Engineer: The target is a DUF3139 domain-containing protein from Planococcus: MKKRLLWAAMILIIGIGIYNLNDRASFKKVHTLPYDVQKNVDADLRLQQIYRKDYSYIVFHSPGMVEHGMQVEGSTVKMLLNVSEEKAEHEIQQYSYKLKTSEEHDTIAVFLDGQLIPFDNVVVGN

The starting nanobody, numbered sequentially along its chain, is: EVQLVESGGGLVQPGGSLTLSCAASGFTVSSKSMAWYRQAPGKKRELVAGINRSGIIIYMDSVKGRFTISRDNAKNSVYLQMNSLRAEDTAVYYCAADKGLNYQPEYWGQGTLVTVSS

The predicted pose of the binder on its target:
């Protein structure tokens, strides 16, 4: 293989590697859901996923302040939710997130204060 | 090209059983997360059960203990065994293949109607 062809192949491999790193998962808070997503939210459900195009929207209802995080273990994307209890009696609030994943991920899981919890429903939106 | 074909729907009495089948072509069912969704009149299409590429299974609470999803790689098919059927299970059932992550459907079948009525 000529030196220039080997050098070009190395650049392509590096470029492919950089591209694949940019397809990582993200789990980000959103302040306002699009209307066509919000209309599928059920305030009586603790945890919902609403799938739309390139994003899953995760909707969590909590009586306290919520801190969120994400951890990837193998092909599993772990969404971490931690709730701070306040003196307020029943101040249920909606917390909304966008989840983006890539093809190497095959499982999502939600942990509430370290405990695995299931989705109450999963809806496919328009 | 990817195709999913559901079969096995029909009319059944409450408490009855049905087995739905989903025959896939254009890909190997073990290479994608697969799921069953259902849509009742006037409702959104909702997840029922899923099986990821690694064989991890999840059920929605409304069907847990009554429905069983399974995958047969030799027949390139996915099944939904439905037991103890209730009126609220009446819907068109869709087989889906996910884009990447489970619960992100990319390909759909045409659906098979399940009616639970006395």
């Amino acid at each position: 293989m000529k030196k220039r062809l080997l050098w070009a192949a190395m650049i392509l491999i590096i470029g492919i590697g950089i591209y694949n790193l940019n397809d990582r998962a993200s789990f980000k808070k959103v302040h306002t859901l699009p209307y066509d997503v919000q209309k599928n939210v059920d305030a009586d459900l603790r945890l919902q996923q609403i799938y739309r195009k390139d994003y899953s929207y995760i909707v969590f209802h909590s009586p306290g302040m919520v801190e969120h995080g994400m951890q990837v273990e193998g092909s599993t994307v772990k969404m971490l939710l931690n709730v701070s209890e306040e003196k307020a009696e029943h101040e249920i609030q909606q917390y909304s997130y966008k989840l983006k994943t890539s093809e190497e991920h095959d499982t999502i899981a939600v942990f509430l204060d370290g405990q695995l919890i299931p989705f109450d429903n999963v809806v496919v939106g328009n | 090209e990817v195709q999913l074909v559901e079969s096995g729907g029909g009319l059944v009495q409450p408490g009855g059983s049905l087995t739905l089948s989903c025959a896939a072509s254009g890909f190997t069912v073990s290479s994608k997360s697969m799921a069953w969704y259902r849509q009742a009149p006037g409702k959104k299409r909702e997840l029922v059960a899923g099986i990821n590429r690694s064989g991890i299974i999840i059920y929605m609470d409304s069907v847990k203990g009554r429905f069983t999803i399974s995958r047969d790689n030799a027949k390139n098919s996915v099944y939904l065994q439905m037991n103890s059927l209730r009126a609220e299970d009446t819907a068109v059932y869709y087989c889906a293949a996910d884009k990447g992550l489970n619960y992100q459907p990319e390909y759909w079948g045409q659906g098979t109607l399940v009616t639970v009525s006395s």

Analyst: Every structure and outcome here comes from computed predictions rather than measurements.

Engineer: In the binder's CDR3, Pro105 rests against target Tyr51. With Pro105→Lys, would you call the result a stronger or weaker binder?

Analyst: Far weaker, by prediction. The candidate has no reliable pose, so its contacts are unknown. A long, charged chain may be a poor substitute for a compact ring that stiffens the loop. The starting design remains the running best.

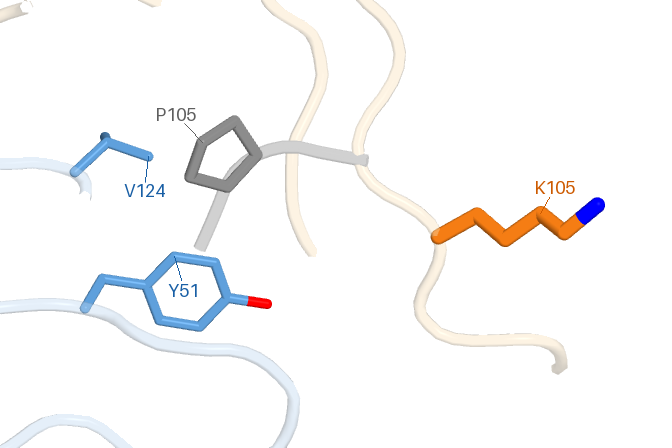
Pro105→Lys is overlaid on the earlier pose near target Tyr51 and Val124, with the old side chain gray, the new one orange and target residues blue. Each close-up shows one of several predicted models, with close polar atoms joined by dashes; some don't hold up in repeat predictions, and the text doesn't count them.

Engineer: Binder Asn52, in CDR2, lies against target Asp106 and hydrogen-bonds to its backbone and to target Thr107. Would Asn52→Lys be a step backward?

Analyst: No, the prediction is more like standing still, so the running best keeps asparagine. Lysine holds only the Thr107 bond, and binder Arg53 loses its bond to target Glu103. New contacts with target Asn40, Ile108 and Val122 may compensate.

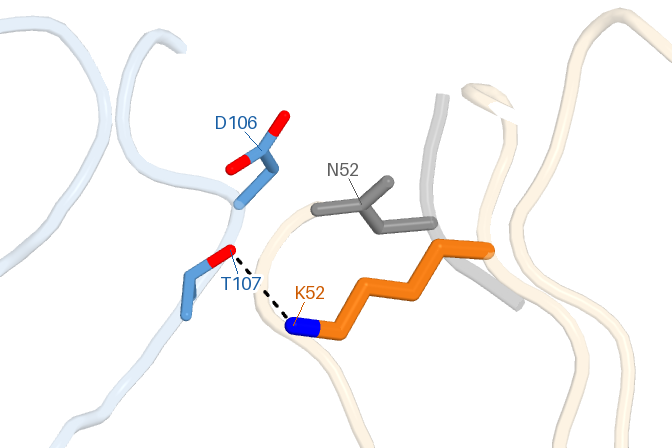
Asn52→Lys is shown beside target Asp106 and Thr107.

Engineer: Binder Tyr103, in CDR3, only grazes target Gln49 and Tyr51. Does Tyr103→His leave affinity intact?

Analyst: Predicted affinity actually increases, and this becomes the running best. Histidine lightly brushes target Tyr51, Arg52, Lys53, Tyr55 and Thr101. Binder Met60 gains contact with target Phe119, and binder Asn102 bonds to the backbone of target His105, though binder Leu101 leaves target Thr107. The smaller ring may help by letting its neighbors settle differently.

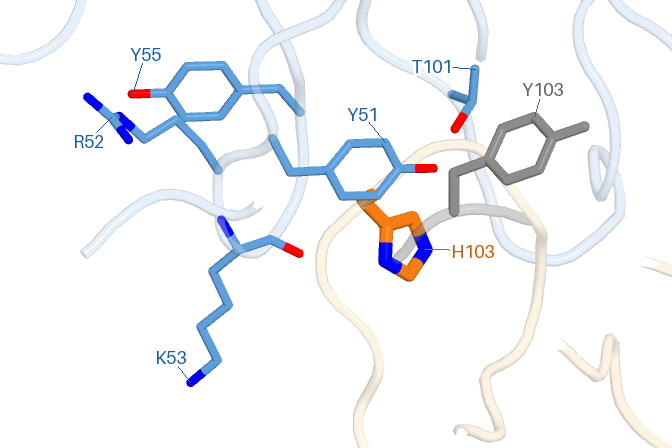
Tyr103→His is shown with target Tyr51, Arg52, Lys53, Tyr55 and Thr101, the old binder overlaid on the new pose.

Engineer: Binder Asn52 now hydrogen-bonds to target Asp106 and Thr107, still resting against the former. Would Asn52→Leu make a stronger or weaker binder?

Analyst: Weaker, as modelled. Leucine only skims those residues, and binder Arg53 loses its salt bridge to target Asp106. Since lysine keeps the Thr107 bond and is tolerated, this position probably needs a side chain that can hydrogen-bond.

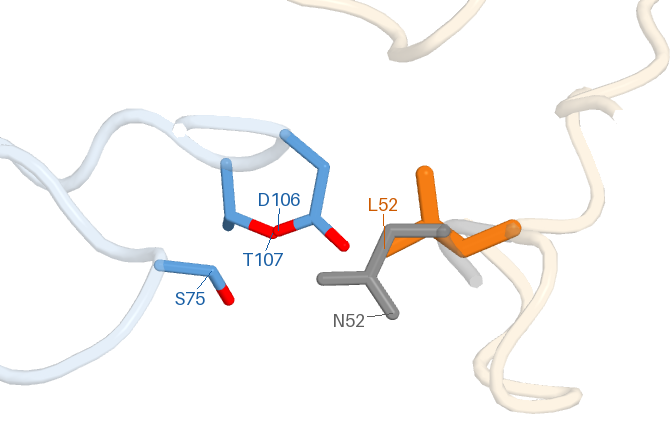
Asn52→Leu is shown near target Ser75, Asp106 and Thr107.

Engineer: Binder Glu106, in CDR3, has no consistent contact with the target. Would Glu106→Asp be a step backward?

Analyst: Yes, predicted binding worsens. Aspartate makes no lasting contact either, yet packing against target Tyr51, Thr101 and Asp106 is lost elsewhere. Direct contacts don't explain this; the shorter side chain may alter the loop's shape.

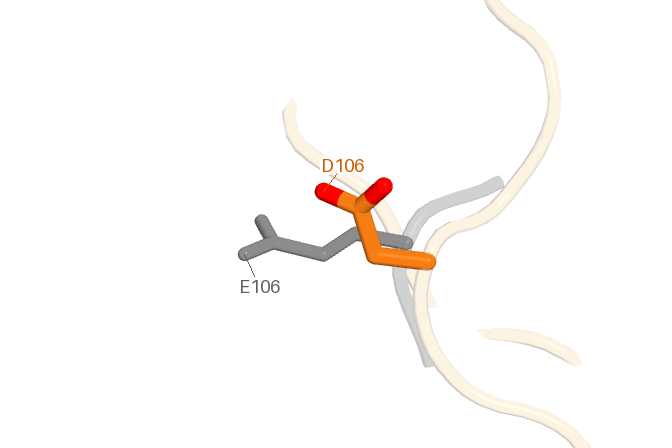
Glu106→Asp is shown with no target residue near enough to draw.

Engineer: Binder Arg53, in CDR2, lies against target Asp106, forms a salt bridge with it and hydrogen-bonds to the backbone of target Glu103. Does Arg53→Asn leave affinity intact?

Analyst: No, computed affinity drops sharply. Asparagine scarcely reaches Asp106, and both the bridge and the hydrogen bond disappear. It likely lacks the length and positive charge that suit this acidic target loop.

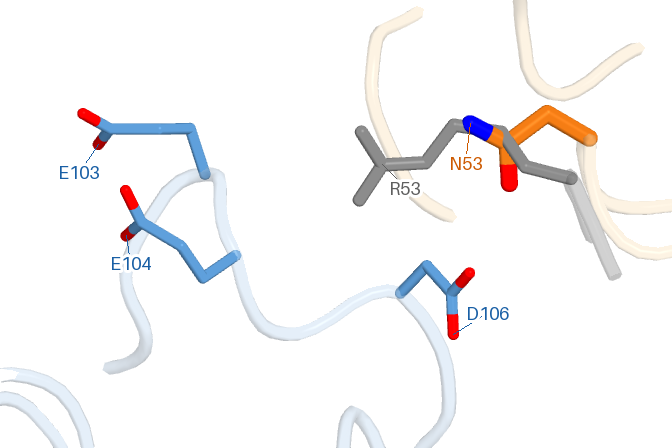
Arg53→Asn is shown with target Glu103, Glu104 and Asp106.

Engineer: If that same arginine, with its links to target Glu103 and Asp106, undergoes Arg53→Ser, is the binder stronger or weaker?

Analyst: Much weaker in the prediction. Serine makes only glancing contact with Asp106, and new packing between binder Gln104 and target Tyr51 doesn't make up the difference. Both replacements suggest that polarity alone is insufficient here.

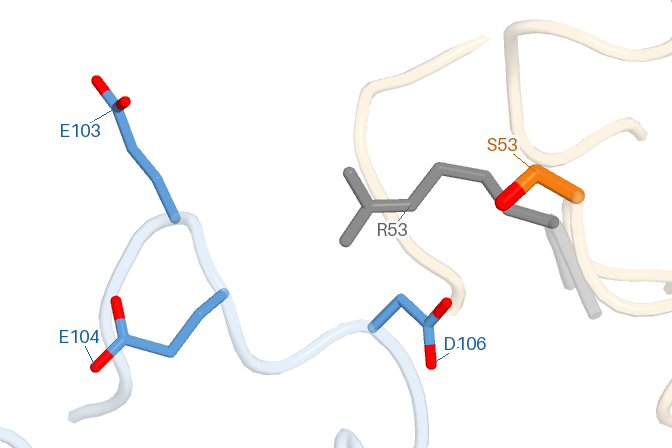
Arg53→Ser is shown with target Glu103, Glu104 and Asp106.

Engineer: Binder Ser33, in CDR1, just brushes target Asp106. Would Ser33→Tyr set the binder back?

Analyst: Yes, modelled binding worsens greatly. Tyrosine finds no stable partner, while binder Asn52, Met60 and Leu101 lose interactions with target Asp106, Phe119 and Tyr51, respectively. The large ring may crowd the neighboring binding loops.

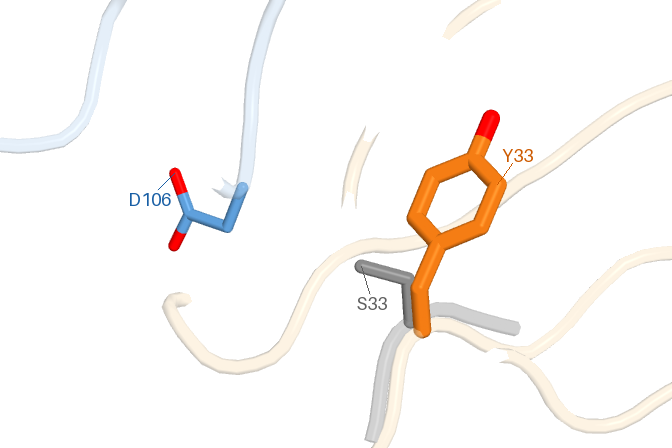
Ser33→Tyr is shown beside target Asp106.

Engineer: Binder Gln104, in CDR3, touches target Val124 and shares a backbone hydrogen bond with target Arg52. Does Gln104→Glu preserve affinity?

Analyst: No, affinity is expected to drop. Glutamate keeps the Val124 contact but loses the backbone bond, and binder Pro105 comes off target Tyr51. The two side chains are nearly the same shape, so the added charge may be what unsettles the loop.

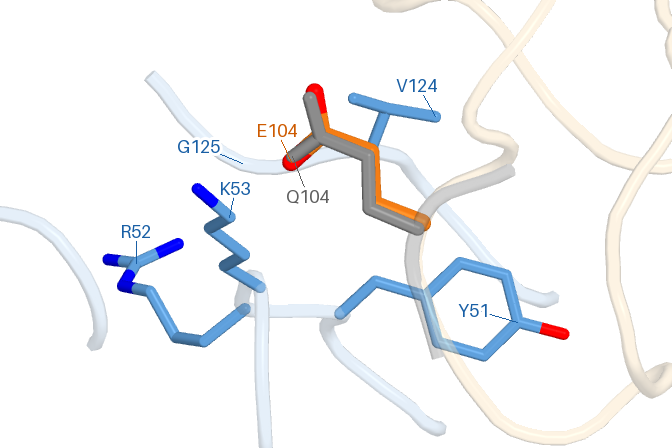
Gln104→Glu is shown among target Tyr51, Arg52, Lys53 and Val124.

Engineer: Starting again from that glutamine and its contacts with target Arg52 and Val124, would Gln104→Phe give a stronger or weaker binder?

Analyst: Far weaker, as computed. The ring presses against target Arg52, Lys53 and Val124, but the backbone bond is again missing. Binder Tyr37 leaves target Tyr51, and CDR2 loses contacts with target Asp106. Fitting the ring seems to compromise the wider interface.

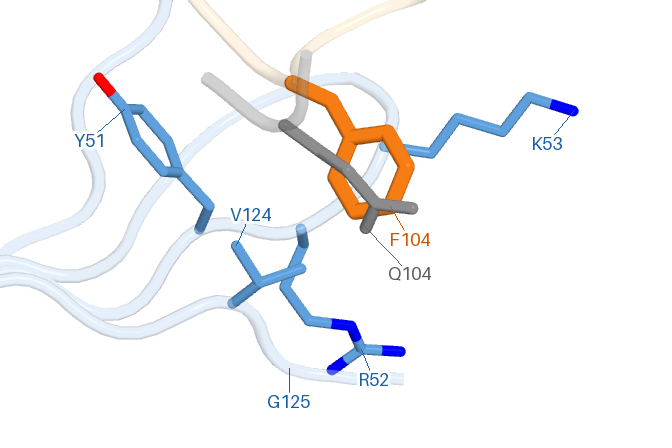
Gln104→Phe is shown among target Tyr51, Arg52, Lys53 and Val124.

Engineer: Binder Gly100, in CDR3, has only a faint contact with target Asp106. Would Gly100→Pro be a step backward?

Analyst: Yes, a large one in predicted binding. Proline meets target His105, and binder His103 reaches target Asp54. However, binder Leu101 loses its backbone bond with target Asp106, and binder Pro105 leaves target Tyr51. The loop may need glycine's small size or backbone freedom.

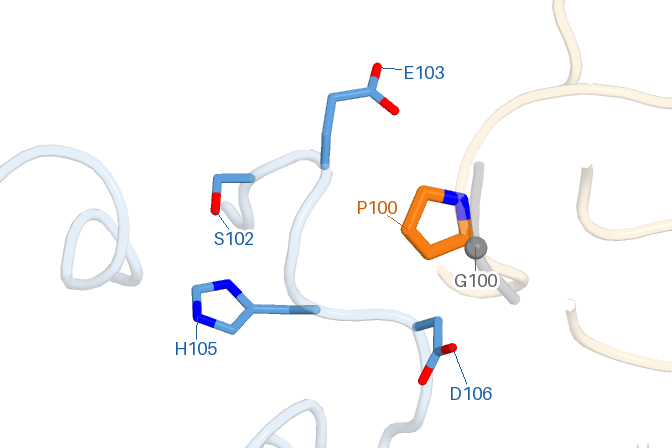
Gly100→Pro is shown near target Ser102, Glu103, His105 and Asp106.

Engineer: Binder His103 sits loosely among target Tyr51, Arg52, Lys53, Tyr55 and Thr101. Does His103→Leu leave affinity intact?

Analyst: No, predicted affinity falls, so histidine stays. Leucine grazes target Tyr51, Lys53 and Thr101. Binder Gln104 gains packing with target Tyr51, while binder Arg53 loses packing with target Asp106. A small polar ring may suit these surroundings better, though such light contacts explain little.

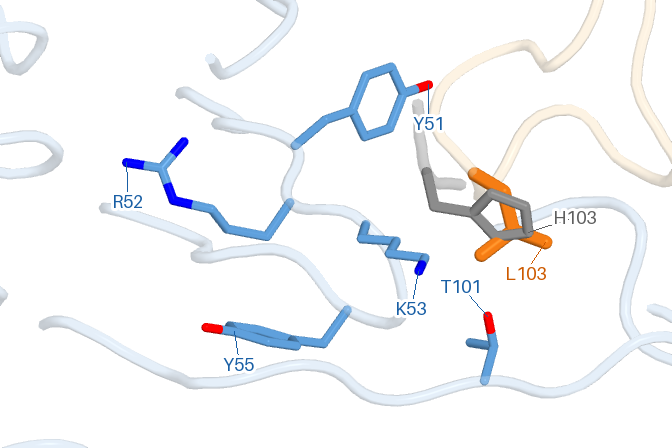
His103→Leu is shown with target Tyr51, Arg52, Lys53, Tyr55 and Thr101.

Engineer: In the running best, binder Pro105 still leans on target Tyr51. Would you call a candidate with Pro105→Gly stronger or weaker?

Analyst: Weaker, by prediction. Glycine has no lasting hold on the target. Binder Leu101 picks up target Thr101 and Ile108, but binder Tyr37, Arg53 and Met60 all lose packing. Proline probably supplies both a surface for Tyr51 and useful stiffness, and glycine offers neither.

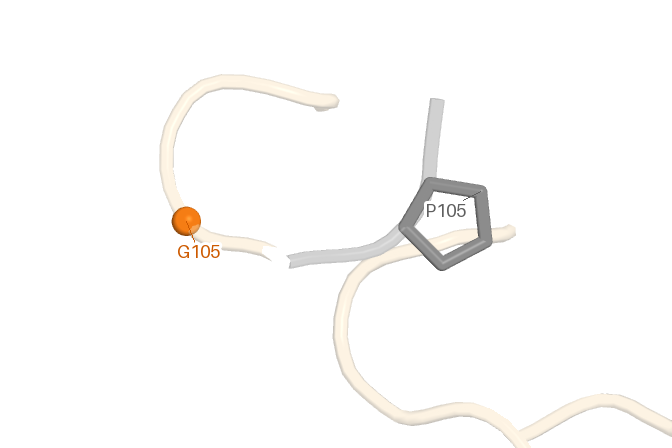
Pro105→Gly is shown with the old binder overlaid on the new pose and no target residue close enough to draw.

Engineer: Back at binder Gly100, which skims target Asp106, would Gly100→Lys be a setback?

Analyst: Yes, computed binding is far worse. No dependable pose emerges, so there are no new contacts to interpret. Together with the proline result, this suggests that the position tolerates side chains poorly, even a positive one near an acidic loop.

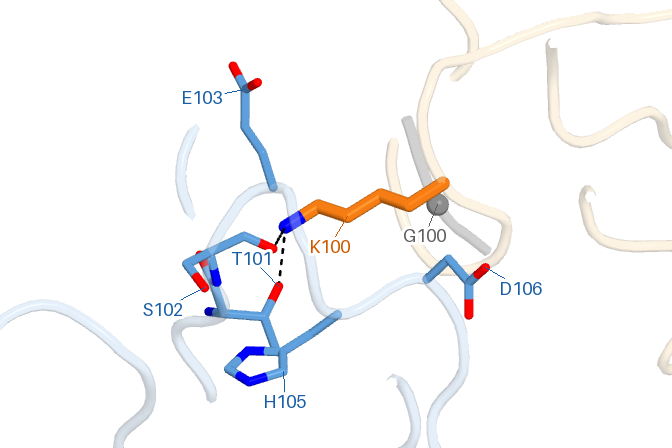
Gly100→Lys is shown near target Thr101, Ser102, Glu103, His105 and Asp106.

Engineer: Binder Leu101, in CDR3, hydrogen-bonds through its backbone to target Tyr51 and the backbone of target Asp106. Does Leu101→Lys leave affinity intact?

Analyst: Modelled affinity actually rises, making this the running best, with His103 retained. The pose shifts, and lysine only brushes target Thr101, Ser102 and Glu103. Binder Asn52 and Ser54 gain hydrogen bonds to target Asp106, and binder Asn102 gains one to the backbone of target Asp54. Some packing with target Tyr51 and Phe119 goes, but binder Asp61 also escapes the like charge of target Asp120. The benefit likely comes from this rearrangement more than from lysine's own contacts.

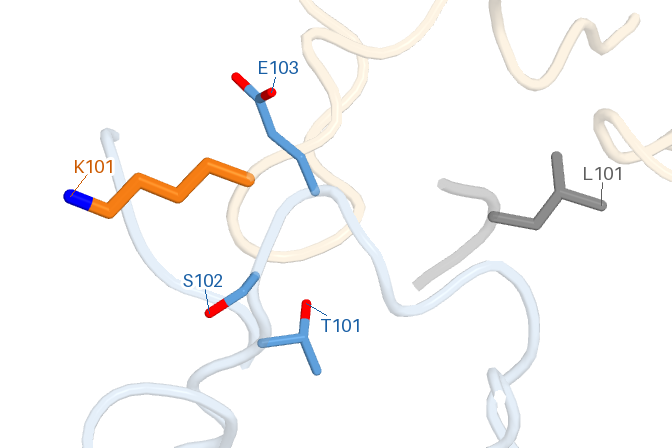
Leu101→Lys is shown with target Thr101, Ser102 and Glu103, the old binder overlaid on the new pose.

Engineer: Binder His103 now rests against target Asp106. Would His103→Tyr, restoring the starting residue, make a stronger or weaker binder?

Analyst: Much weaker, as predicted. Tyrosine lies against target Gln49, Ile108 and Val122 instead. Binder Asn102 loses its contacts with target Asp54 and Lys100, and binder Arg53 loses packing with target Asp106. The larger ring appears to draw CDR3 toward a different patch.

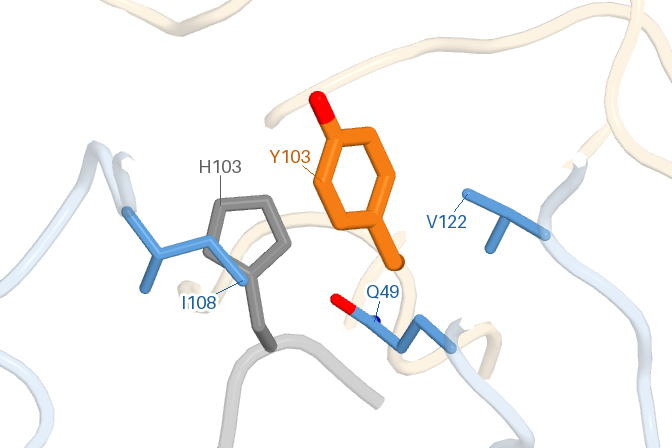
His103→Tyr is shown with target Gln49, Ile108 and Val122, the old binder overlaid on the new pose.

Engineer: Binder Pro105 keeps its contact with target Tyr51 in the shifted pose. Would Pro105→Leu be a step backward?

Analyst: Yes, expected binding worsens sharply, and the candidate cannot be placed with confidence. With lysine and glycine also unfavorable, proline's shape and backbone constraint seem to matter more than hydrophobicity alone.

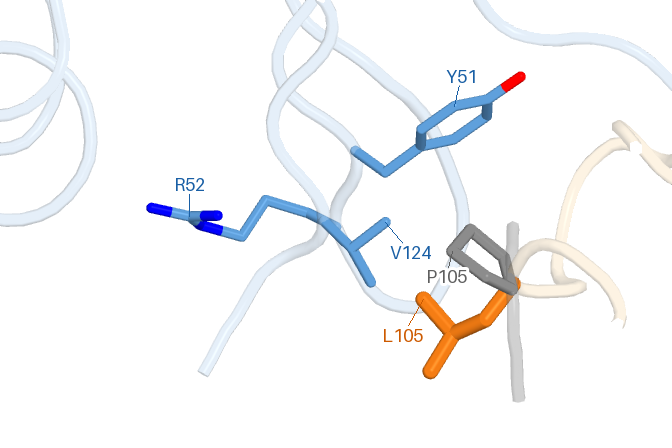
Pro105→Leu is shown near target Tyr51, Arg52 and Val124.

Engineer: Binder Ser33 still only grazes target Asp106. Does Ser33→Phe preserve affinity?

Analyst: No, predicted affinity drops steeply. Phenylalanine also just skims Asp106, and binder Gln104 loses contact with target Asp54. That hardly explains so large a fall, but the similar result with tyrosine suggests too little room for an aromatic ring.

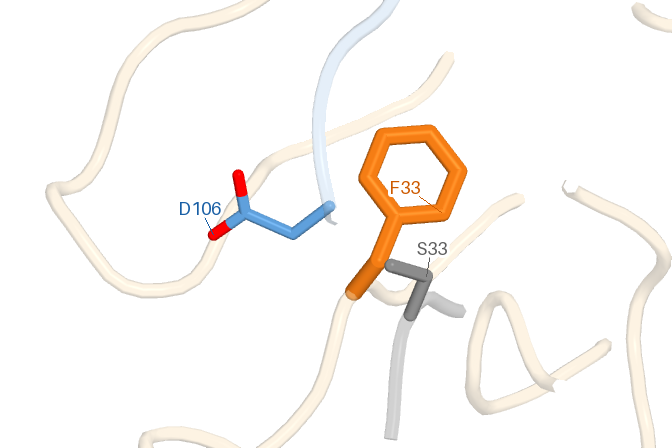
Ser33→Phe is shown beside target Asp106.

Engineer: Which candidate ranks best overall?

Analyst: The one carrying Leu101→Lys + Tyr103→His. It is predicted to bind far better than the start, with a confidently modelled interface. Its sequence is: EVQLVESGGGLVQPGGSLTLSCAASGFTVSSKSMAWYRQAPGKKRELVAGINRSGIIIYMDSVKGRFTISRDNAKNSVYLQMNSLRAEDTAVYYCAADKGKNHQPEYWGQGTLVTVSS

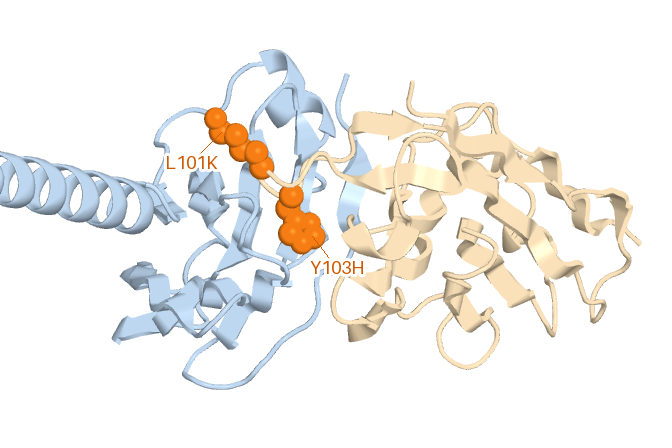
The final complex shows the target in pale blue and the binder in pale orange, with side chains that differ from the start as orange spheres.

Engineer: What does this target want from a binder?

Analyst: The predictions favor a polar CDR2 facing the acidic loop around target Asp106. Binder position 53 does best with arginine's reach and charge, position 52 with a hydrogen-bonding partner for target Thr107, and binder Ser54 adds bonds to Asp106.

In CDR3, they favor glycine at 100, lysine over leucine at 101, histidine at 103, neutral glutamine at 104 and proline at 105, the last two against target Tyr51. In that arrangement, binder Lys99 forms a salt bridge with target Asp54, and binder Asn102 bonds to target Asp54 and Thr101. The binder's framework residues Tyr37, Lys44, Arg45, Leu47, Met60 and Trp108 hold the target strand from Val122 to Val124 through packing and backbone bonds, although no candidate tests them.

The predictions disfavor aromatic bulk at binder positions 33 and 104, leucine at 52, short neutral residues at 53, tyrosine or leucine at 103, negative charge at 104, and replacing Gly100 or Pro105. Even shortening binder Glu106 carries a predicted cost, so residues with little target contact deserve care too.